# Designing a minibinder for a DUF5318 domain-containing protein

A tyrosine on a strand, two positions along from a tryptophan, is the landmark of this site on a DUF5318 domain-containing protein from Actinomycetota. Around it, strands, helices and loops present a mixture of aromatic, aliphatic and charged side chains.

Target sequence: MSARSRTSLRGSAHGVHTGSTYSDVVRNQRQVVDYALQRRALLAEVYSGRVGTMDVCDASPYLLRAAKFHGQSTDSSCPVCRREALAQVSWVYGDELKHVAGSARAPDELDRMAGLFGEFTVYVVEVCRSCSWNHLVQSYVLGTGETQPRSRRTAGQ

Starting binder, 66 residues: QKEKRKKRKEILKELKKELKEAKKNFSPDYSSSDAIERVLERLSRYSGGYISVRFLWKIIEFVAEQ

Structure prediction before any mutation:
Amino acid sequence: MSARSRTSLRGSAHGVHTGSTYSDVVRNQRQVVDYALQRRALLAEVYSGRVGTMDVCDASPYLLRAAKFHGQSTDSSCPVCRREALAQVSWVYGDELKHVAGSARAPDELDRMAGLFGEFTVYVVEVCRSCSWNHLVQSYVLGTGETQPRSRRTAGQ
Amino acid sequence: QKEKRKKRKEILKELKKELKEAKKNFSPDYSSSDAIERVLERLSRYSGGYISVRFLWKIIEFVAEQ
């Protein structure tokens, strides 16, 4: 986010790149989706009382453990309890991952996996270890870009 | 509105049940990506094509636990 640019919140017709997003600084990321607008909309409902904190502070025990042992610390405070810095956890999914799909991975593991698999998706989630707030931050695709042909698996033709 | 919240809760409960059944009966090459795709397809039928990011994340979290 540009520190000095508050001139226009609307995109220009010429597609001016408005500085780097934090997703753009991570090497090899493709198809990046940023969930900030959806997060802000949900939080507005929470702050107005239309959505209860019990409905959004519901991180599973599995996610809380992943945040504790594999999470990346951030300098952002939890938007609900405001008492804890958020942790980020990255989850990987993809056909080539088989049984390792759906696991939490640290950044160095993601770098290694990006060199081993043709394509997989990363979902980054923020988690408050104190009140159990959790929300998607972004998703993106990693991999070599050399997708191997699927083996001839016949899932019921 | 409280009816929308109750309906989404019921949809999530049904989808969690269906995901458990699919995993129990899956082929040897079943993957979490296949589960996510099936759940997203079913959600689009229930919600008229809209799936909130909240529901998406809760489904992803649930699949990771299985």
């Amino acid at each position: 986010m540009s520190a000095r640019s508050r001139t226009s919140l609307r995109g220009s017709a010429h597609g001016v790149h408005t500085g780097s997003t934090y997703s753009d600084v991570v090497r090899n990321q493709r198809q990046v989706v940023d969930y900030a607008l959806q997060r802000r909309a949900l939080l507005a409902e929470v702050y107005s009382g239309r959505v209860g904190t019990m409905d959004v502070c519901d991180a599973s025990p599995y996610l809380l453990r992943a945040a504790k042992f594999h999470g990346q610390s951030t300098d952002s405070s939890c938007p609900v309890c405001r008492r804890e810095a958020l942790a980020q956890v990255s989850w990987v999914y993809g056909d080539e991952l088989k049984h390792v799909a759906g696991s939490a991975r640290a950044p160095d593991e993601l770098d290694r996996m990006a060199g081993l698999f043709g394509e997989f998706t990363v979902y980054v989630v923020e988690v408050c270890r104190s009140c159990s707030w959790n929300h998607l931050v972004q998703s993106y695709v990693l991999g070599t870009g050399e997708t191997q042909p699927r083996s001839r698996r016949t899932a019921g033709q | 509105q409280k009816e929308k919240r109750k309906k989404r809760k019921e949809i999530l409960k049904e989808l969690k049940k269906e995901l458990k059944e699919a995993k129990k009966n899956f082929s040897p090459d079943y993957s979490s990506s296949d589960a996510i795709e099936r759940v997203l397809e079913r959600l689009s039928r229930y919600s008229g094509g809209y799936i909130s990011v909240r529901f998406l994340w809760k489904i992803i979290e649930f699949v990771a636990e299985q």

All structures and binding outcomes here come from computational prediction, and none is measured. Each trial alters the incumbent, the best design so far, and is compared with it. Substitutions always refer to the binder.

## Trial 1: I60V and A64V

What happens when I60V and A64V put two valines in helix 3?

Prediction: Computed binding goes down. Neither the start nor the variant has a reliable placement on the target, so contacts cannot explain it. Valine's low helix propensity may contribute.

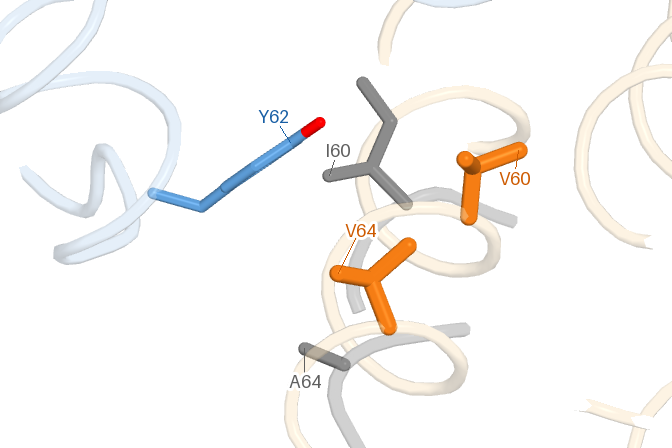
I60V and A64V near target Y62, with the old binder overlaid on the new pose, old side chains gray, new ones orange and target residues blue. Here and below, any dashes link polar atoms that lie close in one sampled model; the text follows the consensus of the predictions, so the two can differ.

## Trial 2: R54M and E65K

How do R54M and E65K, which remove one charge from helix 3 and reverse another, affect the design?

Prediction: The pair is predicted to be harmful. The binder's position remains uncertain, and neither substitution can be singled out.

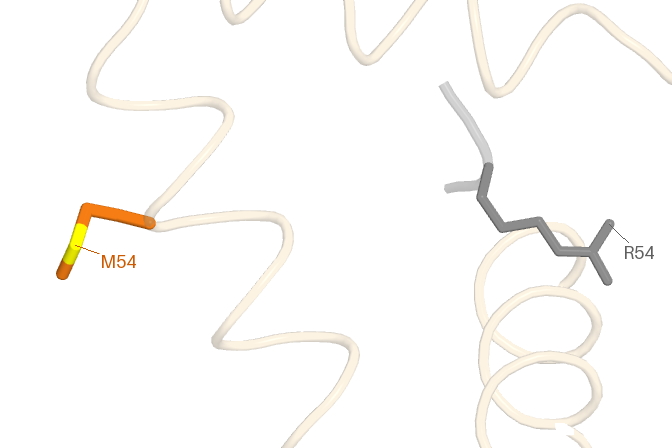
R54M, with the old binder overlaid on the new pose and no target residue near enough to draw.

## Trial 3: S33Y and R54H

What comes of adding rings to helices 2 and 3 through S33Y and R54H?

Prediction: The predicted effect is negative. A small serine becomes bulky and a long, charged arginine becomes shorter and mostly neutral, with no defined interface emerging.

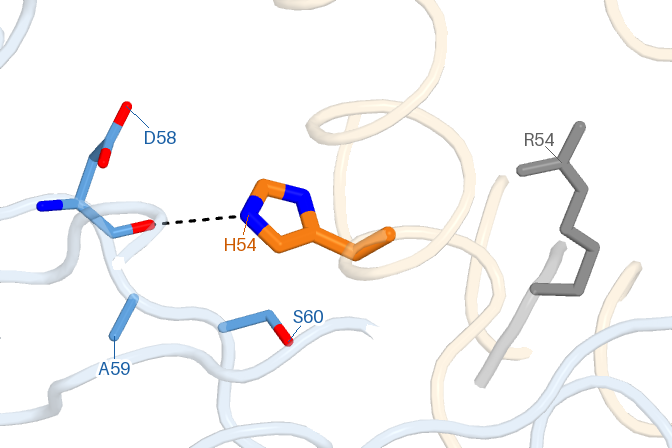
R54H beside target D58, A59 and S60, with the old binder superimposed on the new pose.

## Trial 4: E61L and E65T

What if E61L and E65T take two acids out of helix 3?

Prediction: Predicted binding is reduced. The helix becomes less polar, but the binder still has no dependable pose from which to read a cause.

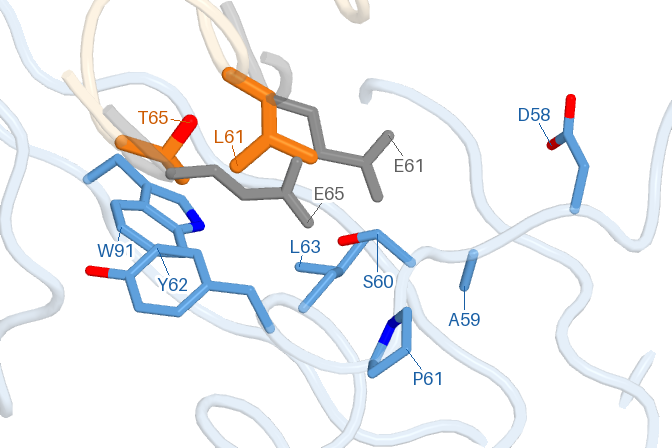
E61L and E65T with target D58, A59, S60, P61, Y62, L63 and W91.

## Trial 5: R54F

How does R54F fare on its own?

Prediction: It is predicted to destabilize the complex. No trustworthy contacts are available, but this single substitution suggests that position 54 prefers a flexible, positive side chain to a nonpolar ring.

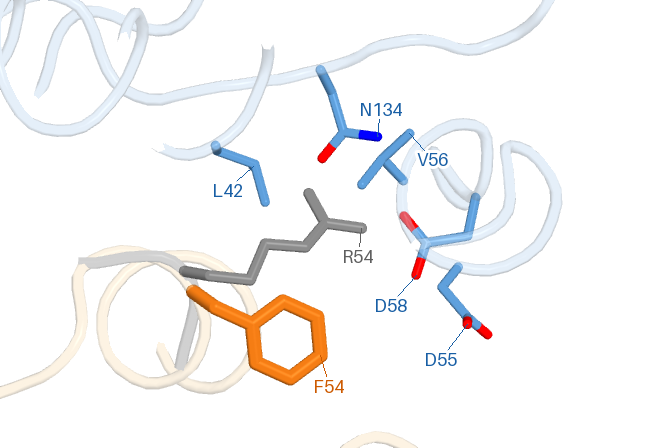
R54F among target L42, D55, V56, D58 and N134.

## Trial 6: S32Y and I51Y

What do two tyrosines do, with S32Y in a loop and I51Y in helix 3?

Prediction: Computed binding goes up. The binder now takes a defined pose, although neither tyrosine touches the target consistently, so their contacts do not explain the gain. Both substitutions are carried forward, and this design replaces the start as the incumbent.

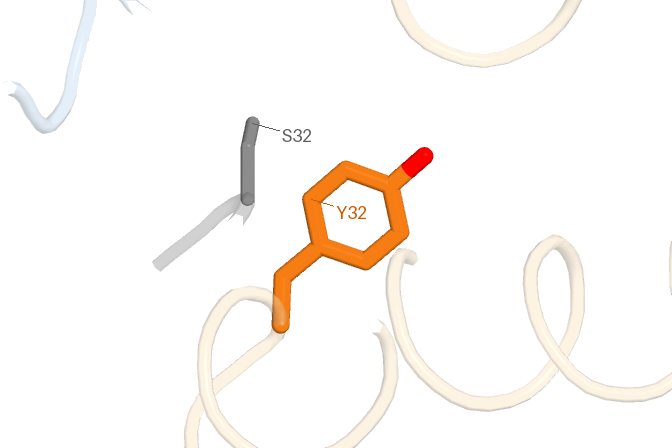
S32Y, with the old binder superimposed on the new pose and no target residue within drawing range.

## Trial 7: Q1S and S33D

What follows from Q1S at the N-terminus and S33D in helix 2?

Prediction: Predicted binding is sharply reduced. In the incumbent, Q1 has no lasting contact, while S33 makes a backbone hydrogen bond to target Y93. The variant loses its defined pose. Repulsion between the new aspartate and target D95 is plausible, though Q1S may share the responsibility.

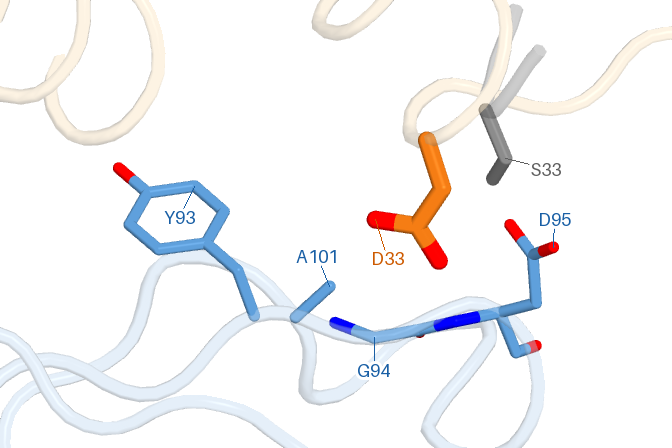
S33D with target Y93, G94, D95 and A101.

## Trial 8: Y50M

How does the complex respond to Y50M in helix 3?

Prediction: The substitution is predicted to be harmful. Binder Y50 lies against Q38, A41, L42 and E45 on a target helix, and with methionine the placement becomes uncertain. A broad, rigid ring probably covers this surface better than a thin, flexible chain.

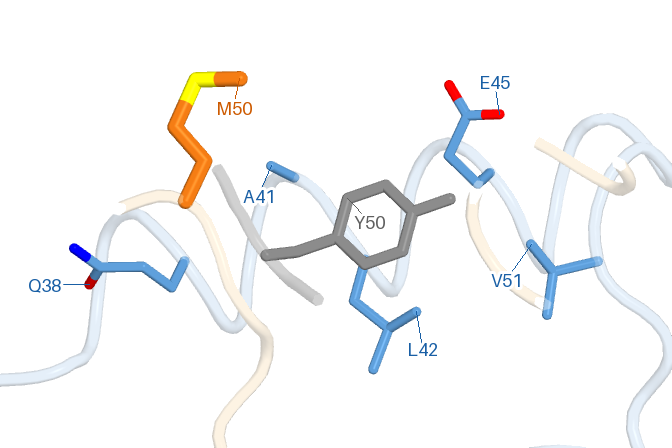
Y50M overlaid on the earlier pose, with target Q38, A41, L42, E45 and V51.

## Trial 9: V53K and A64L

What if V53K and A64L lengthen two side chains on helix 3?

Prediction: Together they are predicted to destabilize the complex severely. V53 nestles against target Y35, Q38 and L136, and binder A64 against target Y62, W91 and G102. The variant has no settled pose. Lysine may bury a charge, leucine may crowd the aromatic residues, or both.

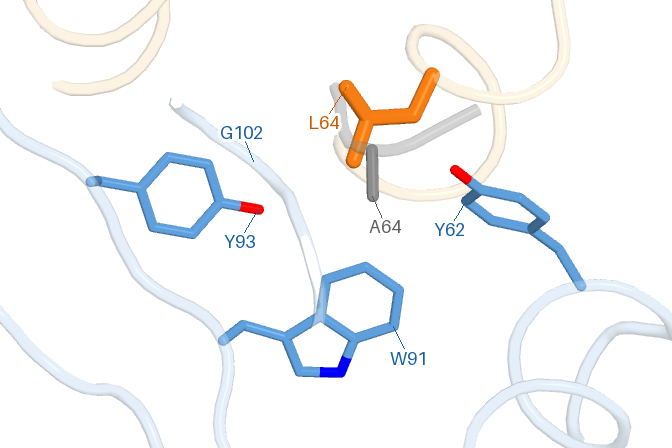
A64L with target Y62, W91, Y93 and G102.

## Trial 10: E37F and Y50R

What is the effect of E37F in helix 2 combined with Y50R?

Prediction: Computed binding drops. Binder E37 makes a backbone hydrogen bond to target Y93 but sits near the like charge of target D95. Any relief from removing that acid appears to be outweighed, as the pose becomes unreliable. Losing the Y50 ring from the target helix is a possible cause, in line with trial 8.

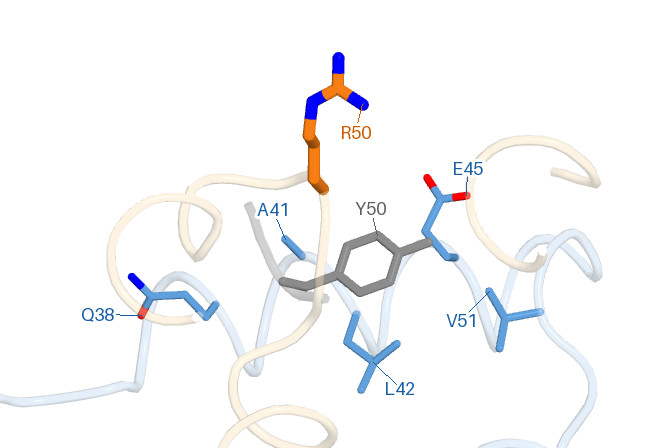
Y50R overlaid on the earlier pose, with target Q38, A41, L42, E45 and V51.

## Trial 11: E65Q

What happens when E65Q turns an acid near the C-terminus into an amide?

Prediction: The predicted effect is negative. E65 hydrogen-bonds to target S60 and rests on target Y62, whereas the glutamine variant cannot be placed with confidence. In this incumbent, the charged carboxylate may be the better partner for the serine.

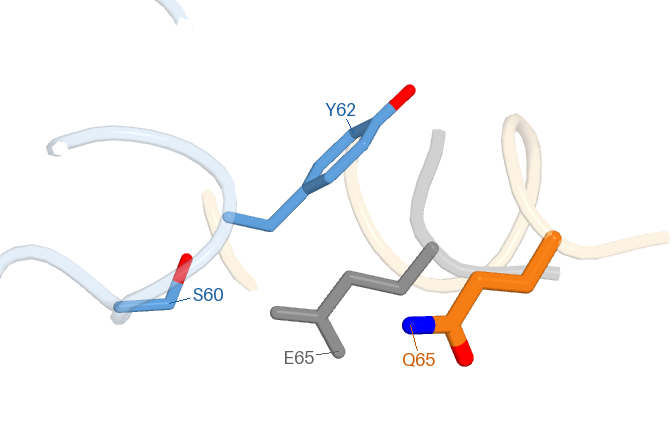
E65Q beside target S60 and Y62.

## Trial 12: R54Y

How does R54Y, which offers a hydroxyl in place of a charge, compare?

Prediction: Predicted binding is reduced. Arginine forms a salt bridge with target D58 and a hydrogen bond to the backbone of target D55, while tyrosine makes only a hydrogen bond to that same D58. Binder R5, S31 and I60 gain contacts with target D55, D95 and Y93, respectively, without making up the difference. This acidic patch seems to favor a positive partner.

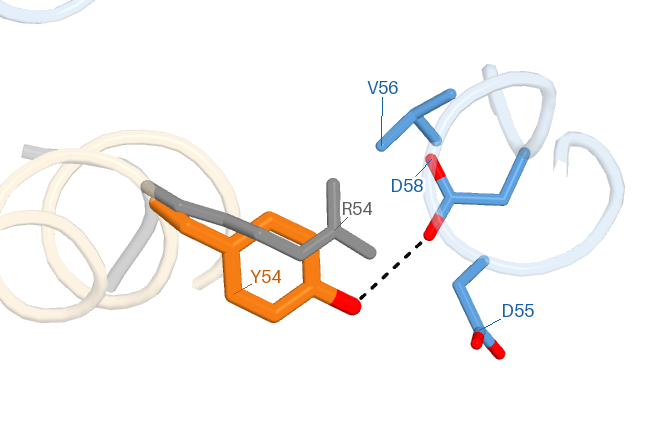
R54Y with target D55, V56 and D58.

## Trial 13: L40K and E61D

What results from L40K in helix 2 and E61D in helix 3?

Prediction: Predicted binding is greatly improved. Where L40 leans on target Y93, the longer lysine reaches target Y123, lying against it and forming a hydrogen bond. Binder D61 keeps a hydrogen bond to target S60 but gives up the glutamate's packing and its bond to that serine's backbone.

The pose also shifts. Binder Q1 meets target R50, binder S31 hydrogen-bonds to target D95, and binder S33 to the backbone of target G94, while binder K58 loses its bond to the backbone of target D58. The gain may reflect this wider rearrangement and cannot be assigned to either substitution alone. Both enter the incumbent.

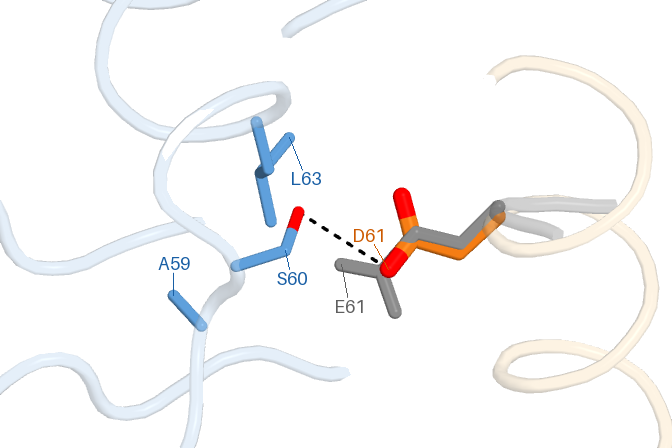
E61D with target A59, S60 and L63.

## Trial 14: Q1A and R8Y

How do Q1A at the N-terminus and R8Y in helix 1 play out?

Prediction: Computed binding falls steeply. Q1 packs against target R50, which alanine only grazes. Binder R8 brushes target V51, but tyrosine finds no regular partner, and binder Y51 also loses contact with target L42. These peripheral contacts may help hold the binder in place, though the two effects cannot be separated.

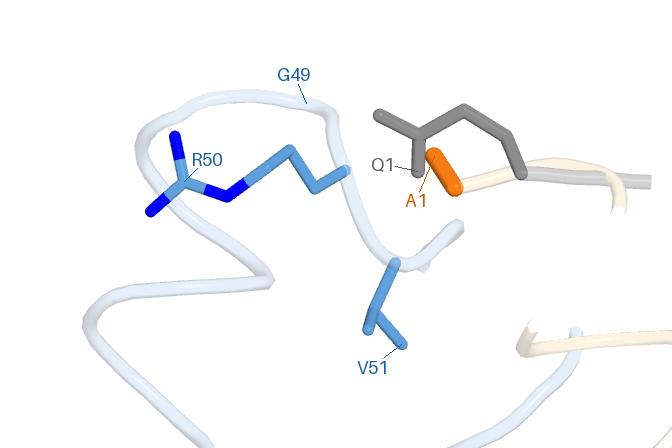
Q1A with target G49, R50 and V51.

## Trial 15: I60L

What does I60L do by moving a side-chain branch in helix 3?

Prediction: It is predicted to stabilize the complex. Leucine retains both the backbone hydrogen bond to target Y93 and the packing against target Y93 and Y123. Elsewhere, binder R54 gains contact with target L42, binder S33 lets go of target G94, and binder D34 no longer sits near the like charge of target D95.

With the direct partners unchanged, the gain may come from these adjustments or from leucine's greater ease in a helix. I60L joins the incumbent.

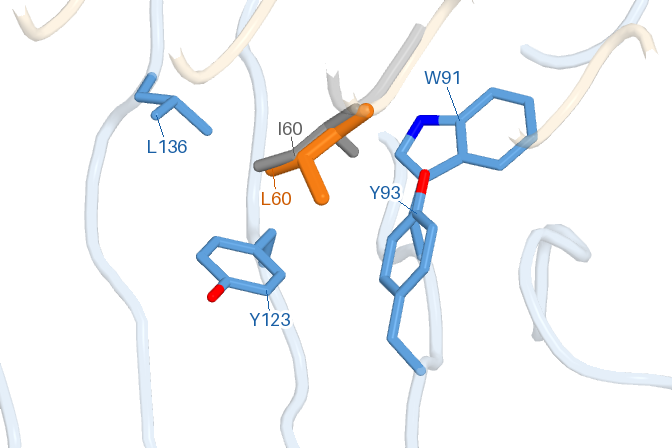
I60L among target W91, Y93, Y123 and L136.

## Trial 16: S33D and Y50V

What if S33D is paired with Y50V?

Prediction: The predicted effect is strongly negative. D33 keeps the serine's hydrogen bond to the backbone of target D95 and touches target G94, but brings two acids together. V50 still reaches target A41 and L42 while abandoning target Q38 and E45, and binder Q1 slips off target R50. Repulsion and reduced coverage could both contribute.

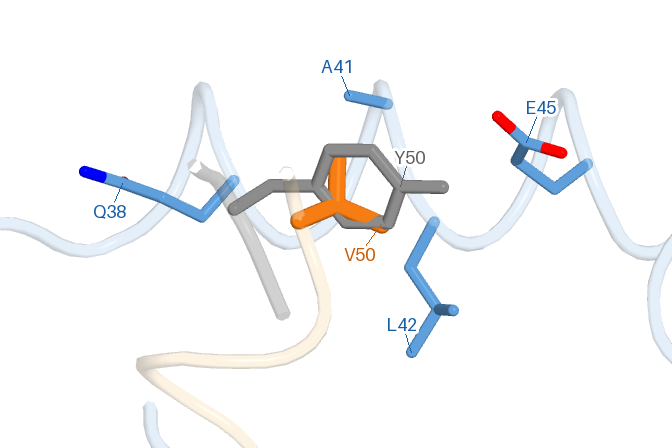
Y50V facing target Q38, A41, L42 and E45.

## Trial 17: G49E

What happens when G49E adds a side chain to the loop before helix 3?

Prediction: The substitution is predicted to be very harmful. Glycine has no persistent contact, whereas glutamate touches and hydrogen-bonds to target Q38. However, binder Y51 leaves target L42, and binder R54 loses its bond to the backbone of target N134. Glycine may permit a turn that seats helix 3, which would be worth more than the added contact.

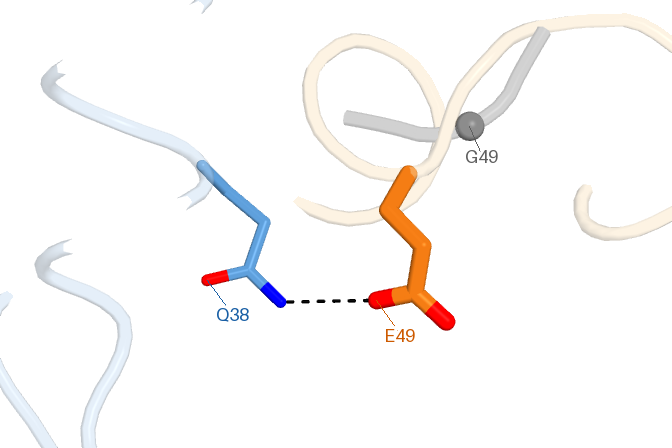
G49E beside target Q38.

## Trial 18: Q1W and S33L

How do larger, hydrophobic side chains fare in Q1W and S33L?

Prediction: Computed binding goes far down. Q1 hydrogen-bonds to the backbone of target G49 and rests on target R50, while tryptophan merely skims that arginine. L33 still touches target D95 but lacks the serine's bond to its backbone. Either lost hydrogen bond could matter, and added bulk appears to be no replacement.

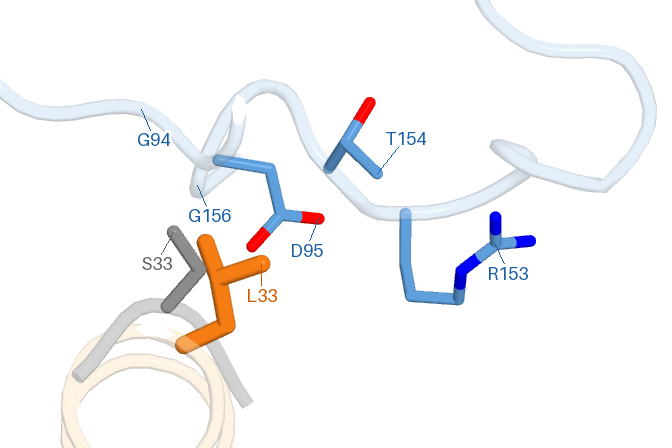
S33L with target G94, D95, R153, T154 and G156.

## Trial 19: E65Q

What does E65Q do in the present incumbent?

Prediction: Predicted binding is essentially unchanged, and the incumbent stays. Glutamate and glutamine both lie against target Y62. Unlike in trial 11, E65 has no hydrogen bond to target S60 to lose, which may explain why the same substitution is now predicted to be harmless.

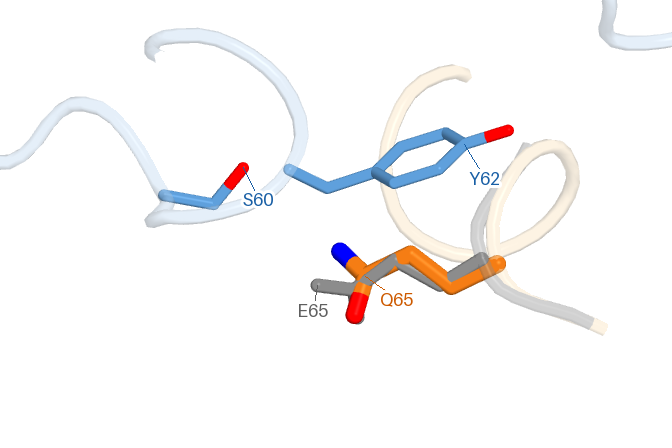
E65Q with target S60 and Y62.

## The best design and what the target wants

The best design comes from trial 15 and carries S32Y, L40K, I51Y, I60L and E61D. Its predicted binding is far better than that of the start, and its interface is modelled with confidence.

Final sequence: QKEKRKKRKEILKELKKELKEAKKNFSPDYSYSDAIERVKERLSRYSGGYYSVRFLWKILDFVAEQ

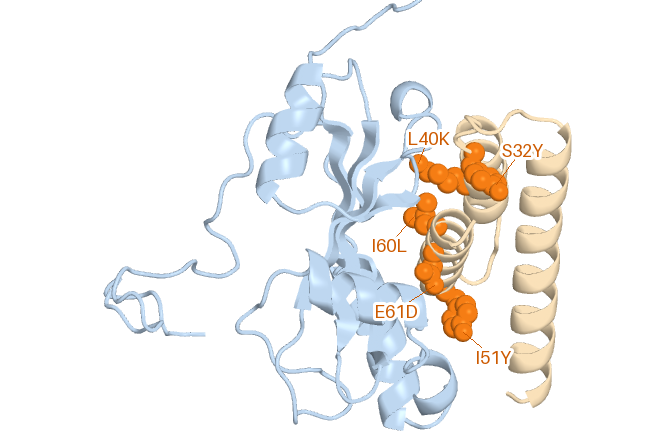
The whole final complex, with the target pale blue, the binder pale orange and side chains that differ from the start as orange spheres.

The predictions favor an interface carried by helix 3. It presents a broad aromatic at position 50 to the target helix around L42, compact nonpolar side chains at 53 and 64, and arginine at 54 for target D58. Leucine at 60 suits target Y93 and Y123. Binder W57, never varied, contacts target L63, W91, V125 and L136 and hydrogen-bonds to target N134.

Around this core, the favored design has hydrogen-bonding side chains: binder Q1, S33, K40 and D61 pair with target G49, D95, Y123 and S60, respectively. Support for these, and for binder Y32 and Y51, comes only from paired substitutions.

The predictions favor keeping glycine at binder position 49, and they argue against removing the ring at 50 or the charge at 54. With less certainty, they also discourage an acid at 33, a charge at 53, added bulk at 64 and a nonpolar residue at 1.